User: I have a DUF952 domain-containing protein from Brevundimonas as the target and a 63-residue minibinder against it.
Target sequence: MLTASEWALAEAAGVYAGSDVDRADGFIHLSTDAQLHETARKYYAGQDGLMILTLDADHPPLKALIRWEPSRGGDLFPHIYGDLRAEWVMAARPASVDPDGRLRIEP
Starting binder sequence: VSFRRRLGLFVDLRDPDVARAFDVLLAADERGDGDGERQRRLRRRLRRLIYRAAERRRRRRRR

Structure prediction before any mutation:
């Protein structure tokens, strides 16, 4: 968790350090296209007001910070060891997940 | 030849701290270089999503 002073410094720098879980774990959690639906089902069921950002993993500054590490299920998931920068975002789509875990992504 | 790899990041815009962080991120990016039409469209879309999430939070608090 960031203190109020740490939040003010991140805001001034124009970076995003991730969710509370990301900060606690020390990296930002990402999903591949193949993993999006399972991530939504397992961790976001019943939530609206989500946004999915699409990042270009082949962009060299981002690629240098990505590590592929096992999750609880043993599959490798991509993690960003660093803060998100706006220039890495290719697209943004509103999204929600039904109570039964089905991901809905708006155009 | 590699395929363009696209990775997804889930962001909870209902969290006001998250929404504020993205407002600051976008403001910093506007002062940077690289003002292609694609980037301008993306910034506009992100701002609309952030604004709608803030409006939904206000309506929920009134109830």
């Amino acid at each position: 968790m960031l203190t109020a002073s740490e939040w003010a410094l991140a805001e001034a720098a124009g970076v995003y350090a991730g969710s509370d879980v990301d900060r606690a774990d020390g990296f930002i959690h990402l999903s591949t296209d193949a993993q999006l639906h399972e991530t939504a089902r397992k961790y976001y069921a019943g939530q609206d007001g989500l946004m999915i950002l699409t990042l270009d993993a082949d962009h060299p500054p981002l690629k240098a910070l990505i590590r592929w590490e096992p999750s609880r299920g043993g599959d490798l998931f991509p993690h960003i060891y660093g803060d998100l920068r706006a220039e890495w975002v290719m697209a943004a789509r509103p999204a929600s997940v039904d109570p039964d875990g089905r991901l809905r992504i708006e155009p | 030849v590699s395929f363009r790899r696209r990775l997804g990041l889930f962001v909870d815009l209902r969290d006001p701290d998250v929404a504020r962080a993205f407002d600051v991120l976008l403001a910093a990016d506007e002062r940077g270089d690289g003002d292609g039409e694609r980037q301008r469209r993306l910034r506009r879309r992100l701002r609309r999503l952030i604004y709608r999430a803030a409006e939904r939070r206000r309506r929920r608090r009134r109830r």
Where does the binder sit?

Reply: Its first strand, roughly Arg6 to Asp12, pairs with the target strand running from Leu50 to Asp56. Binder Leu7, Leu9 and Phe10 point into greasy target surface, including Leu30, Trp68, Leu36 and Ile52. Helix 1 lies near target Tyr16, Leu84 and Ala86, and helix 2 covers target Met51 and the stretch from Val89 to Pro94. Structures and outcomes here are all computed predictions; none has been measured.

User: The starting design is the first parent. What if Gly8 to Ala, Phe10 to Pro and Val18 to Pro go in together?

Reply: Gly8 shares a backbone hydrogen bond with target Ser31. Phe10 fills a pocket of target Leu36, Thr39, Ala40, Tyr44, Ile52 and Leu103, while Val18 only grazes target Tyr16. This variant is predicted to bind far worse, so the parent stays. The model settles on no reliable pose, leaving no new contacts to read. Proline lacks a backbone N–H and fits poorly in strands and helices, a likely cause, though the three replacements can't be separated.

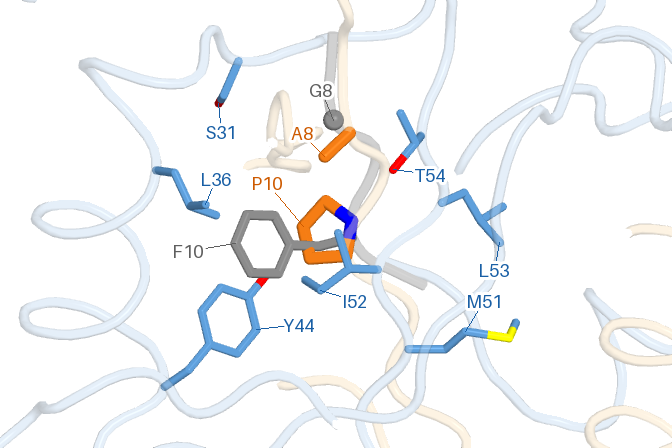
Phe10 to Pro and Gly8 to Ala near target Leu36, Tyr44 and Ile52, with the old side chains gray, the new ones orange and the target's residues blue. In every panel, a dashed line is a polar contact in that particular model; some don't hold up in repeat predictions, and the text doesn't count them.

User: On helix 2, what about Leu42 to Phe with Leu49 to Phe?

Reply: Leu42 rests on target Val89, Met90 and Ala91; Leu49 covers target Met51 and Pro94. The pair underperforms in silico by a wide margin, and the parent is kept. Again the predicted pose is too uncertain to interpret. Two bulkier aromatic rings may not fit where leucines did, but neither is tested alone.

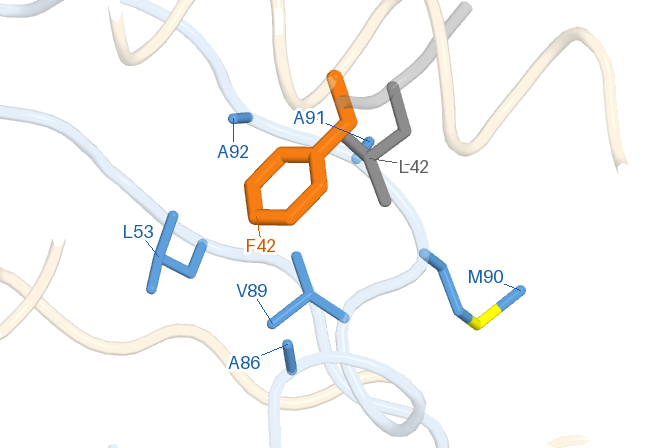
Leu42 to Phe beside target Val89, Met90 and Ala91.

User: Next, Arg5 to Lys, Leu7 to Met and Phe22 to Gln?

Reply: Arg5 makes backbone hydrogen bonds to target Ala57 and Asp58. Leu7 bonds through its backbone to target Leu55 and sits among target Leu30, Thr32, Ala57, Trp68 and Pro78. Phe22 touches target Tyr16, Leu53 and Leu84. With all three changed, the modelled interaction gets much weaker and the parent stands. No dependable pose emerges. Polar glutamine in place of Phe22 is a plausible culprit in a greasy spot, but the trial doesn't isolate it.

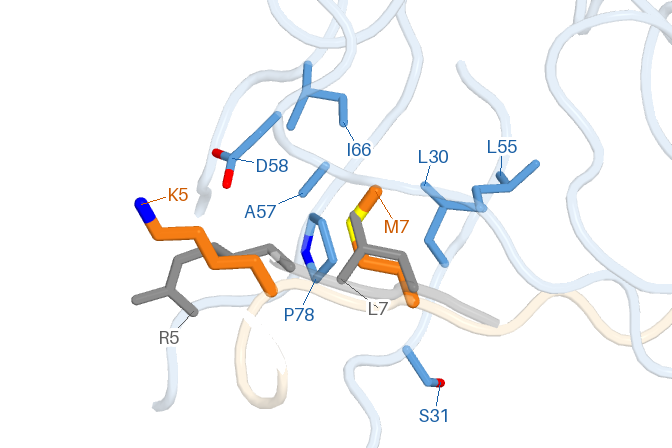
Leu7 to Met and Arg5 to Lys near target Leu55, Ala57 and Pro78.

User: Then Asp12 to Ser, Phe22 to Leu and Leu42 to Tyr?

Reply: Asp12 lies against target Leu50; Phe22 and Leu42 have the contacts just described. The prediction calls this variant harmless: it scores level with the parent, which is retained. Ser12 makes only faint contact, Leu22 keeps target Leu53 alone, and Tyr42 shifts to target Ala91 and Ala92. Binder Leu25 loses target Gly14 and Val15, while Arg5 gains target Trp68. Such gains and losses may roughly cancel.

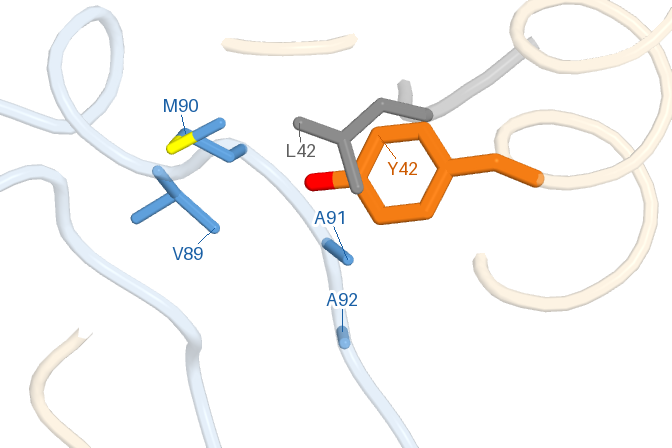
Leu42 to Tyr near target Met90, Ala91 and Ala92.

User: What about Arg14 to Glu together with Val18 to Thr?

Reply: Arg14 forms a salt bridge with target Asp48 and also touches target Gly49; Val18 barely meets target Tyr16. The variant comes out ahead in the prediction and becomes the new parent. Glu14 keeps only target Gly49, while Thr18 now rests on target Tyr16. The gain arrives despite a lost salt bridge, so the contacts don't fully explain it, and credit belongs to the pair.

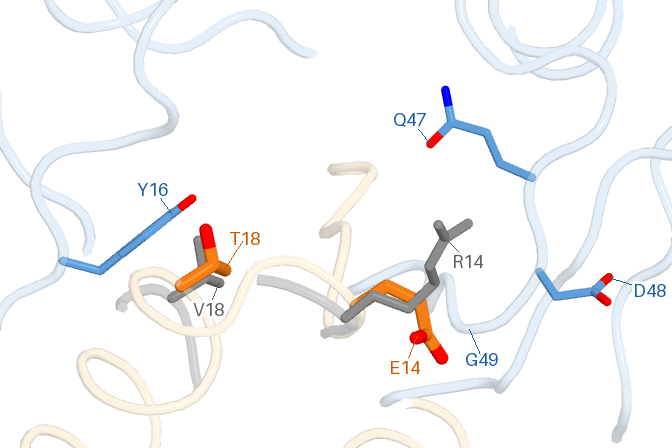
Arg14 to Glu and Val18 to Thr near target Tyr16, Asp48 and Gly49.

User: From that parent, Leu7 to Lys and Arg20 to Gln?

Reply: Leu7 still occupies its greasy pocket around target Trp68, and Arg20 holds a salt bridge with target Glu11. This pair is predicted to be very harmful, so the parent is unchanged. The model can't place the complex with confidence. A charged lysine among hydrophobic target residues is the likelier problem, though Gln20 also gives up a charge.

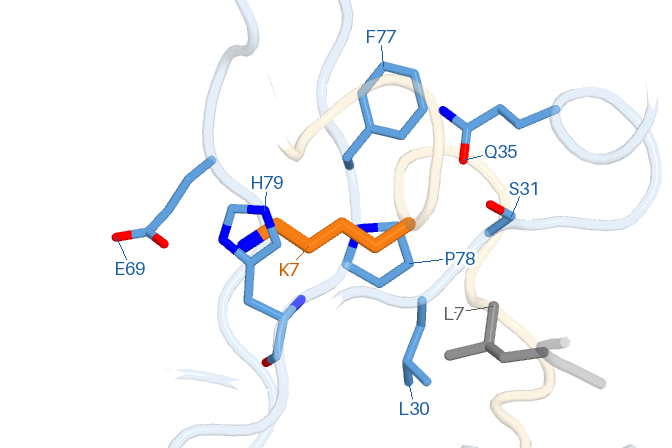
Leu7 to Lys laid onto the earlier design's pose, near target Leu30, Phe77 and Pro78.

User: Asp29 to Glu with Leu49 to Val looks gentle. How does it do?

Reply: Asp29 touches target Ala86, and Leu49 touches target Met51 and Pro94. Even so, the variant falls far behind in the prediction, and the parent remains. Both new residues keep those same contacts. Elsewhere, Val11 and Phe22 lose target Met51, and Arg20 loses its salt bridge. Valine is smaller than leucine and may fill less space, but the contacts don't account for so large a drop.

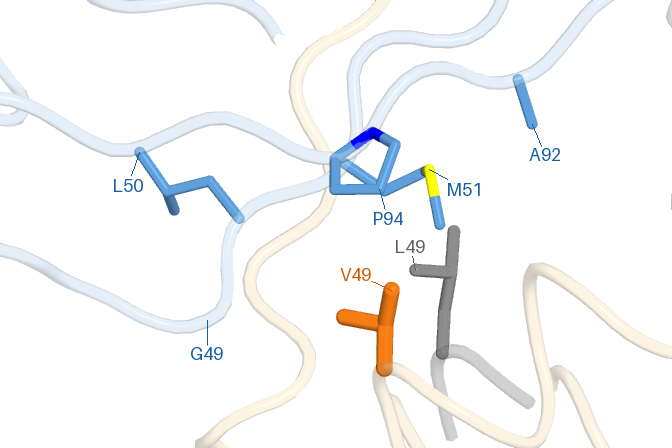
Leu49 to Val beside target Met51, Ala92 and Pro94.

User: Could methionine serve at two strand positions, Arg6 to Met and Phe10 to Met?

Reply: Arg6 lies on target Thr54, and Phe10 fills the pocket around target Leu36 and Ile52. The variant runs about even with the parent in silico and isn't carried forward. Met6 adds target Asp56. Met10 keeps target Leu36, Tyr44 and Ile52 but drops Thr39, Ala40 and Leu103. Methionine is still hydrophobic, which may be why the pocket tolerates it.

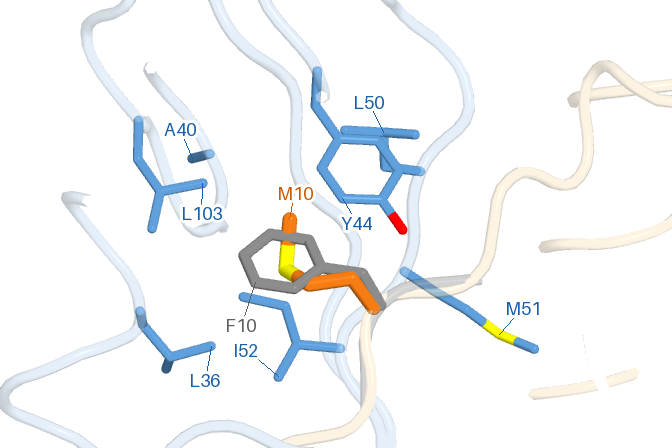
Phe10 to Met near target Leu36, Tyr44 and Ile52.

User: And Phe22 to Met with Leu42 to Val?

Reply: In this parent Phe22 reaches target Met51 as well as Tyr16, Leu53 and Leu84; Leu42 covers target Val89, Met90 and Ala91. There is no clear change in predicted binding, so the parent holds. Met22 keeps target Tyr16 and Met51, and Val42 keeps Val89 and Met90. Both replacements remain hydrophobic, which probably softens the loss.

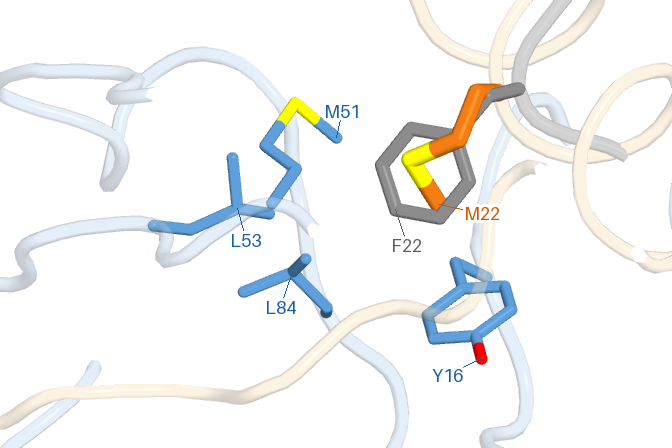
Phe22 to Met near target Tyr16, Met51 and Leu84.

User: What if both sites shrink: Phe10 to Ile and Leu42 to Ala?

Reply: Phe10 fills its six-residue pocket and Leu42 its patch on target Val89 to Ala91. Here the modelled interaction gets weaker, and the parent stays. Ile10 loses target Ala40 and Leu103; Ala42 loses target Val89. Less hydrophobic bulk at the two sites together is a reasonable explanation, without saying which matters more.

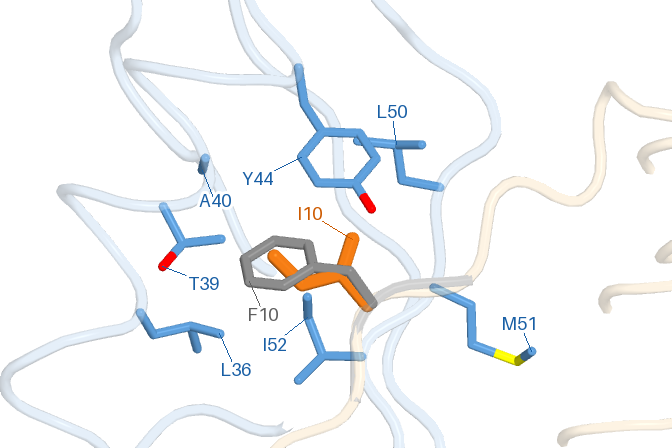
Phe10 to Ile near target Leu36, Thr39 and Ile52.

User: How about Asp12 to Asn and Leu25 to Met?

Reply: Asp12 touches target Leu50, and Leu25 touches target Gly14, Val15 and Ala86. The variant outperforms the parent in silico and replaces it. Both new residues keep exactly the same listed contacts, so these don't explain the gain. Asparagine removes a negative charge and methionine is more flexible, but neither can be singled out.

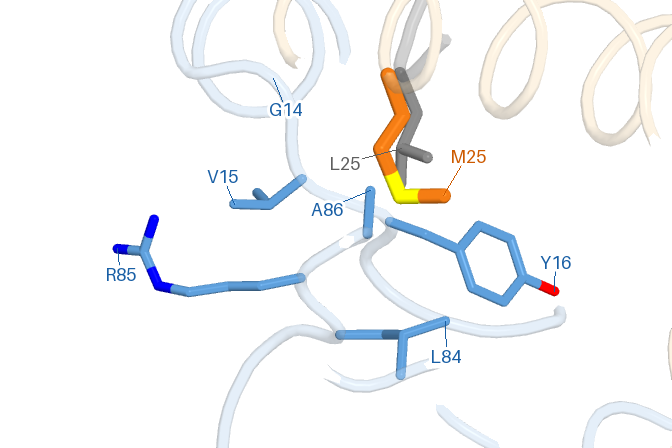
Leu25 to Met near target Gly14, Val15 and Ala86.

User: With the new parent, does Phe22 to Met work alongside Arg57 to Glu?

Reply: Phe22 touches target Tyr16, Met51, Leu53 and Leu84, whereas Arg57 has no steady target contact. This time the variant is predicted to bind worse, and the parent is kept. Met22 holds only target Tyr16, although Met25 picks up target Leu84 and Arg85. Lost contact at position 22 may contribute, but Glu57 also reverses a charge, so the cause is open.

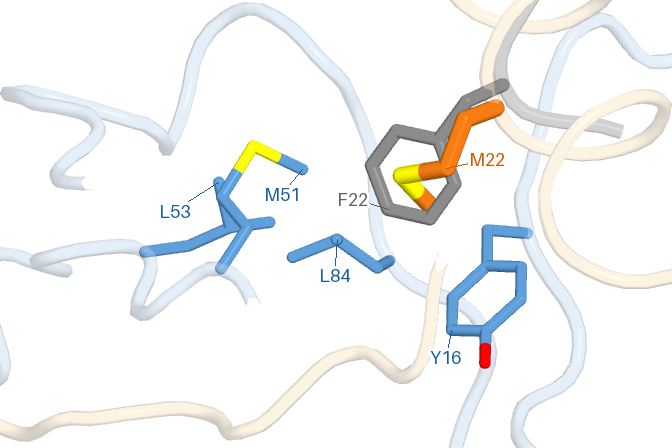
Phe22 to Met in the newer parent, near target Tyr16, Leu53 and Leu84.

User: Now Leu7 to Phe, Phe22 to Tyr and Leu42 to Asp?

Reply: All three old residues sit on hydrophobic target surface: Leu7 by Trp68 and Pro78, Phe22 by Tyr16 and Leu53, Leu42 by Met90. Together the replacements come out far behind in the prediction, leaving the parent in place. No trustworthy pose remains to compare. Asp42 puts a charge on a greasy patch, a likely contributor, though the other two changes cloud the picture.

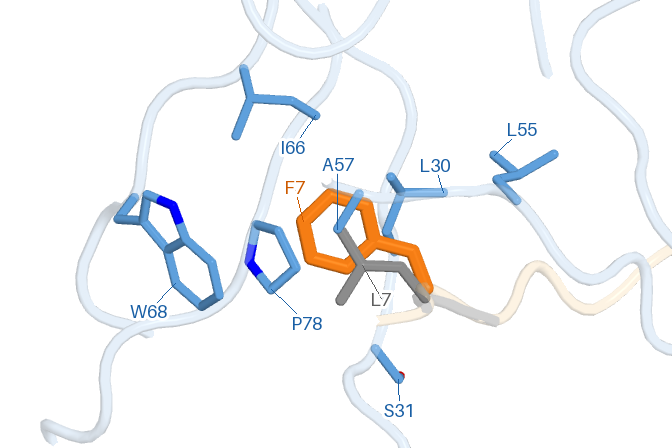
Leu7 to Phe near target Leu30, Trp68 and Pro78.

User: Try Val1 to Gln, Arg6 to Glu and Leu46 to Met.

Reply: Val1 has no steady contact, Arg6 lies on target Thr54, and Leu46 covers target Met51 and Ala92. The trio is predicted to be helpful and becomes the new parent. Gln1 still touches nothing steadily, and Glu6 stays on target Thr54. Met46 keeps its two contacts and adds target Val89; its longer, flexible side chain may help, but the gain belongs to all three.

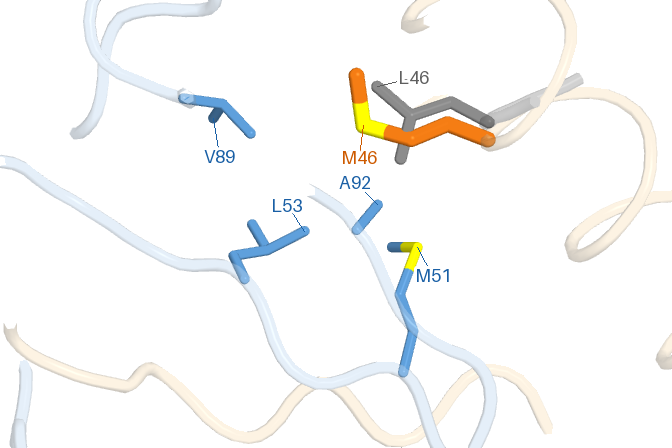
Leu46 to Met near target Met51, Val89 and Ala92.

User: From there, Leu13 to Ile, Arg20 to Leu and Leu49 to Arg?

Reply: Leu13 pairs by backbone with target Gly49 and touches target Met51. Arg20 bridges to target Glu11, and Leu49 covers target Met51 and Pro94. The variant is predicted to bind worse, so the parent survives. Ile13 and Arg49 keep the old contacts, but Leu20 makes none. Binder Arg45 also loses its hydrogen bonds to the backbone of target Ala92 and Pro107. Charged Arg49 may suit this hydrophobic spot poorly, though it isn't tested alone.

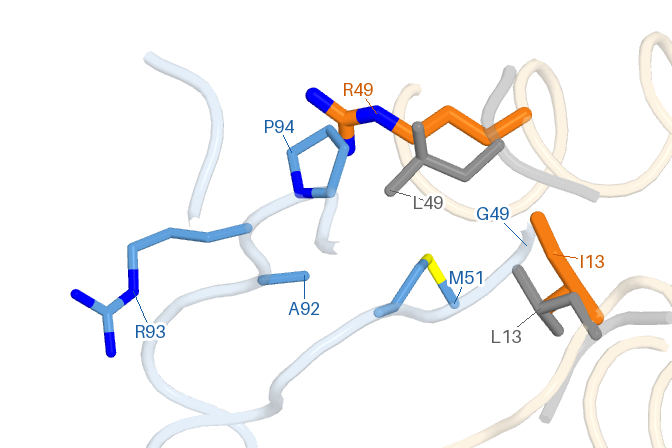
Leu49 to Arg and Leu13 to Ile near target Gly49, Met51 and Pro94.

User: And Gly8 to Leu with Arg20 to Ala?

Reply: Gly8 offers its backbone bond to target Ser31, and Arg20 its salt bridge to target Glu11. Predicted binding is essentially unchanged, and the parent is retained. Leu8 keeps the backbone bond and adds target Asp33, Leu36, Ile52 and Thr54, while Ala20 touches nothing steadily. New hydrophobic contact may offset the lost charge pair.

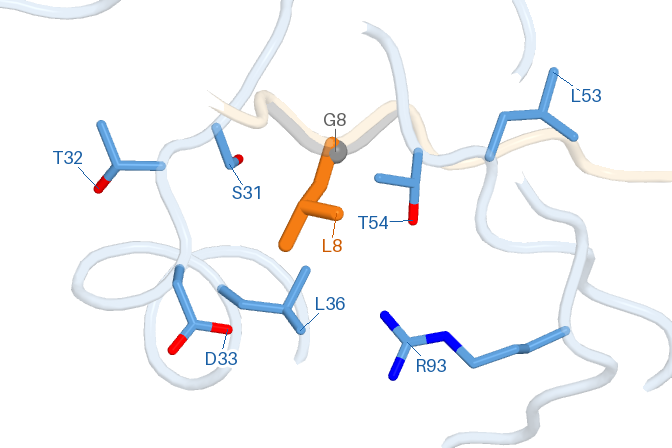
Gly8 to Leu near target Ser31, Leu36 and Thr54.

User: So which design ends up best?

Reply: The parent that gained Gln1, Glu6 and Met46, which also carries Asn12, Glu14, Thr18 and Met25. It is predicted to bind far better than the starting design.
Final binder sequence: QSFRRELGLFVNLEDPDTARAFDVMLAADERGDGDGERQRRLRRRMRRLIYRAAERRRRRRRR

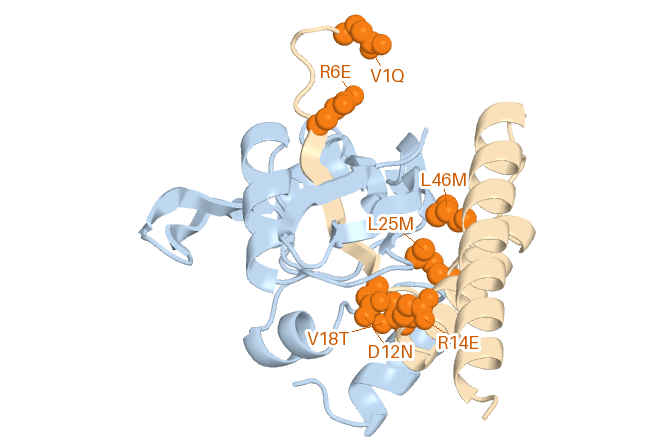
The whole final complex, with the target pale blue, the binder pale orange and the side chains that differ from the start shown as orange spheres.

User: What does this target want from a binder, then?

Reply: The predictions favor a strand that pairs with target Gly49 to Ala57 and carries hydrophobic side chains. Leu7 looks the least replaceable: Met, Lys and Phe all appear in variants that fall far behind, though always with other changes. Position 10 wants hydrophobic bulk; Phe stays, Met is tolerated, and Ile and Pro appear only in losing variants. Position 8 accepts Leu as long as its backbone bond to target Ser31 remains.

On helix 1, position 22 favors a hydrophobic residue. Leu and Met can hold level, though Met also features in one weaker variant, and Gln and Tyr feature in far weaker ones. Met25 and Thr18 belong to improved combinations. The Arg20 salt bridge looks dispensable, since Ala20 with Leu8 costs nothing clear.

On helix 2, position 42 takes Leu, Val or Tyr, while Ala, Phe and Asp sit in losing combinations. Leu49 is best left alone: Phe, Val and Arg all accompany losses. Met46 suits the patch around target Met51, Val89 and Ala92.

Avoid charge in the greasy pockets and proline in the pairing strand. At the rim, Glu6, Asn12 and Glu14 all come with gains, but always in company, so their individual worth remains unsettled.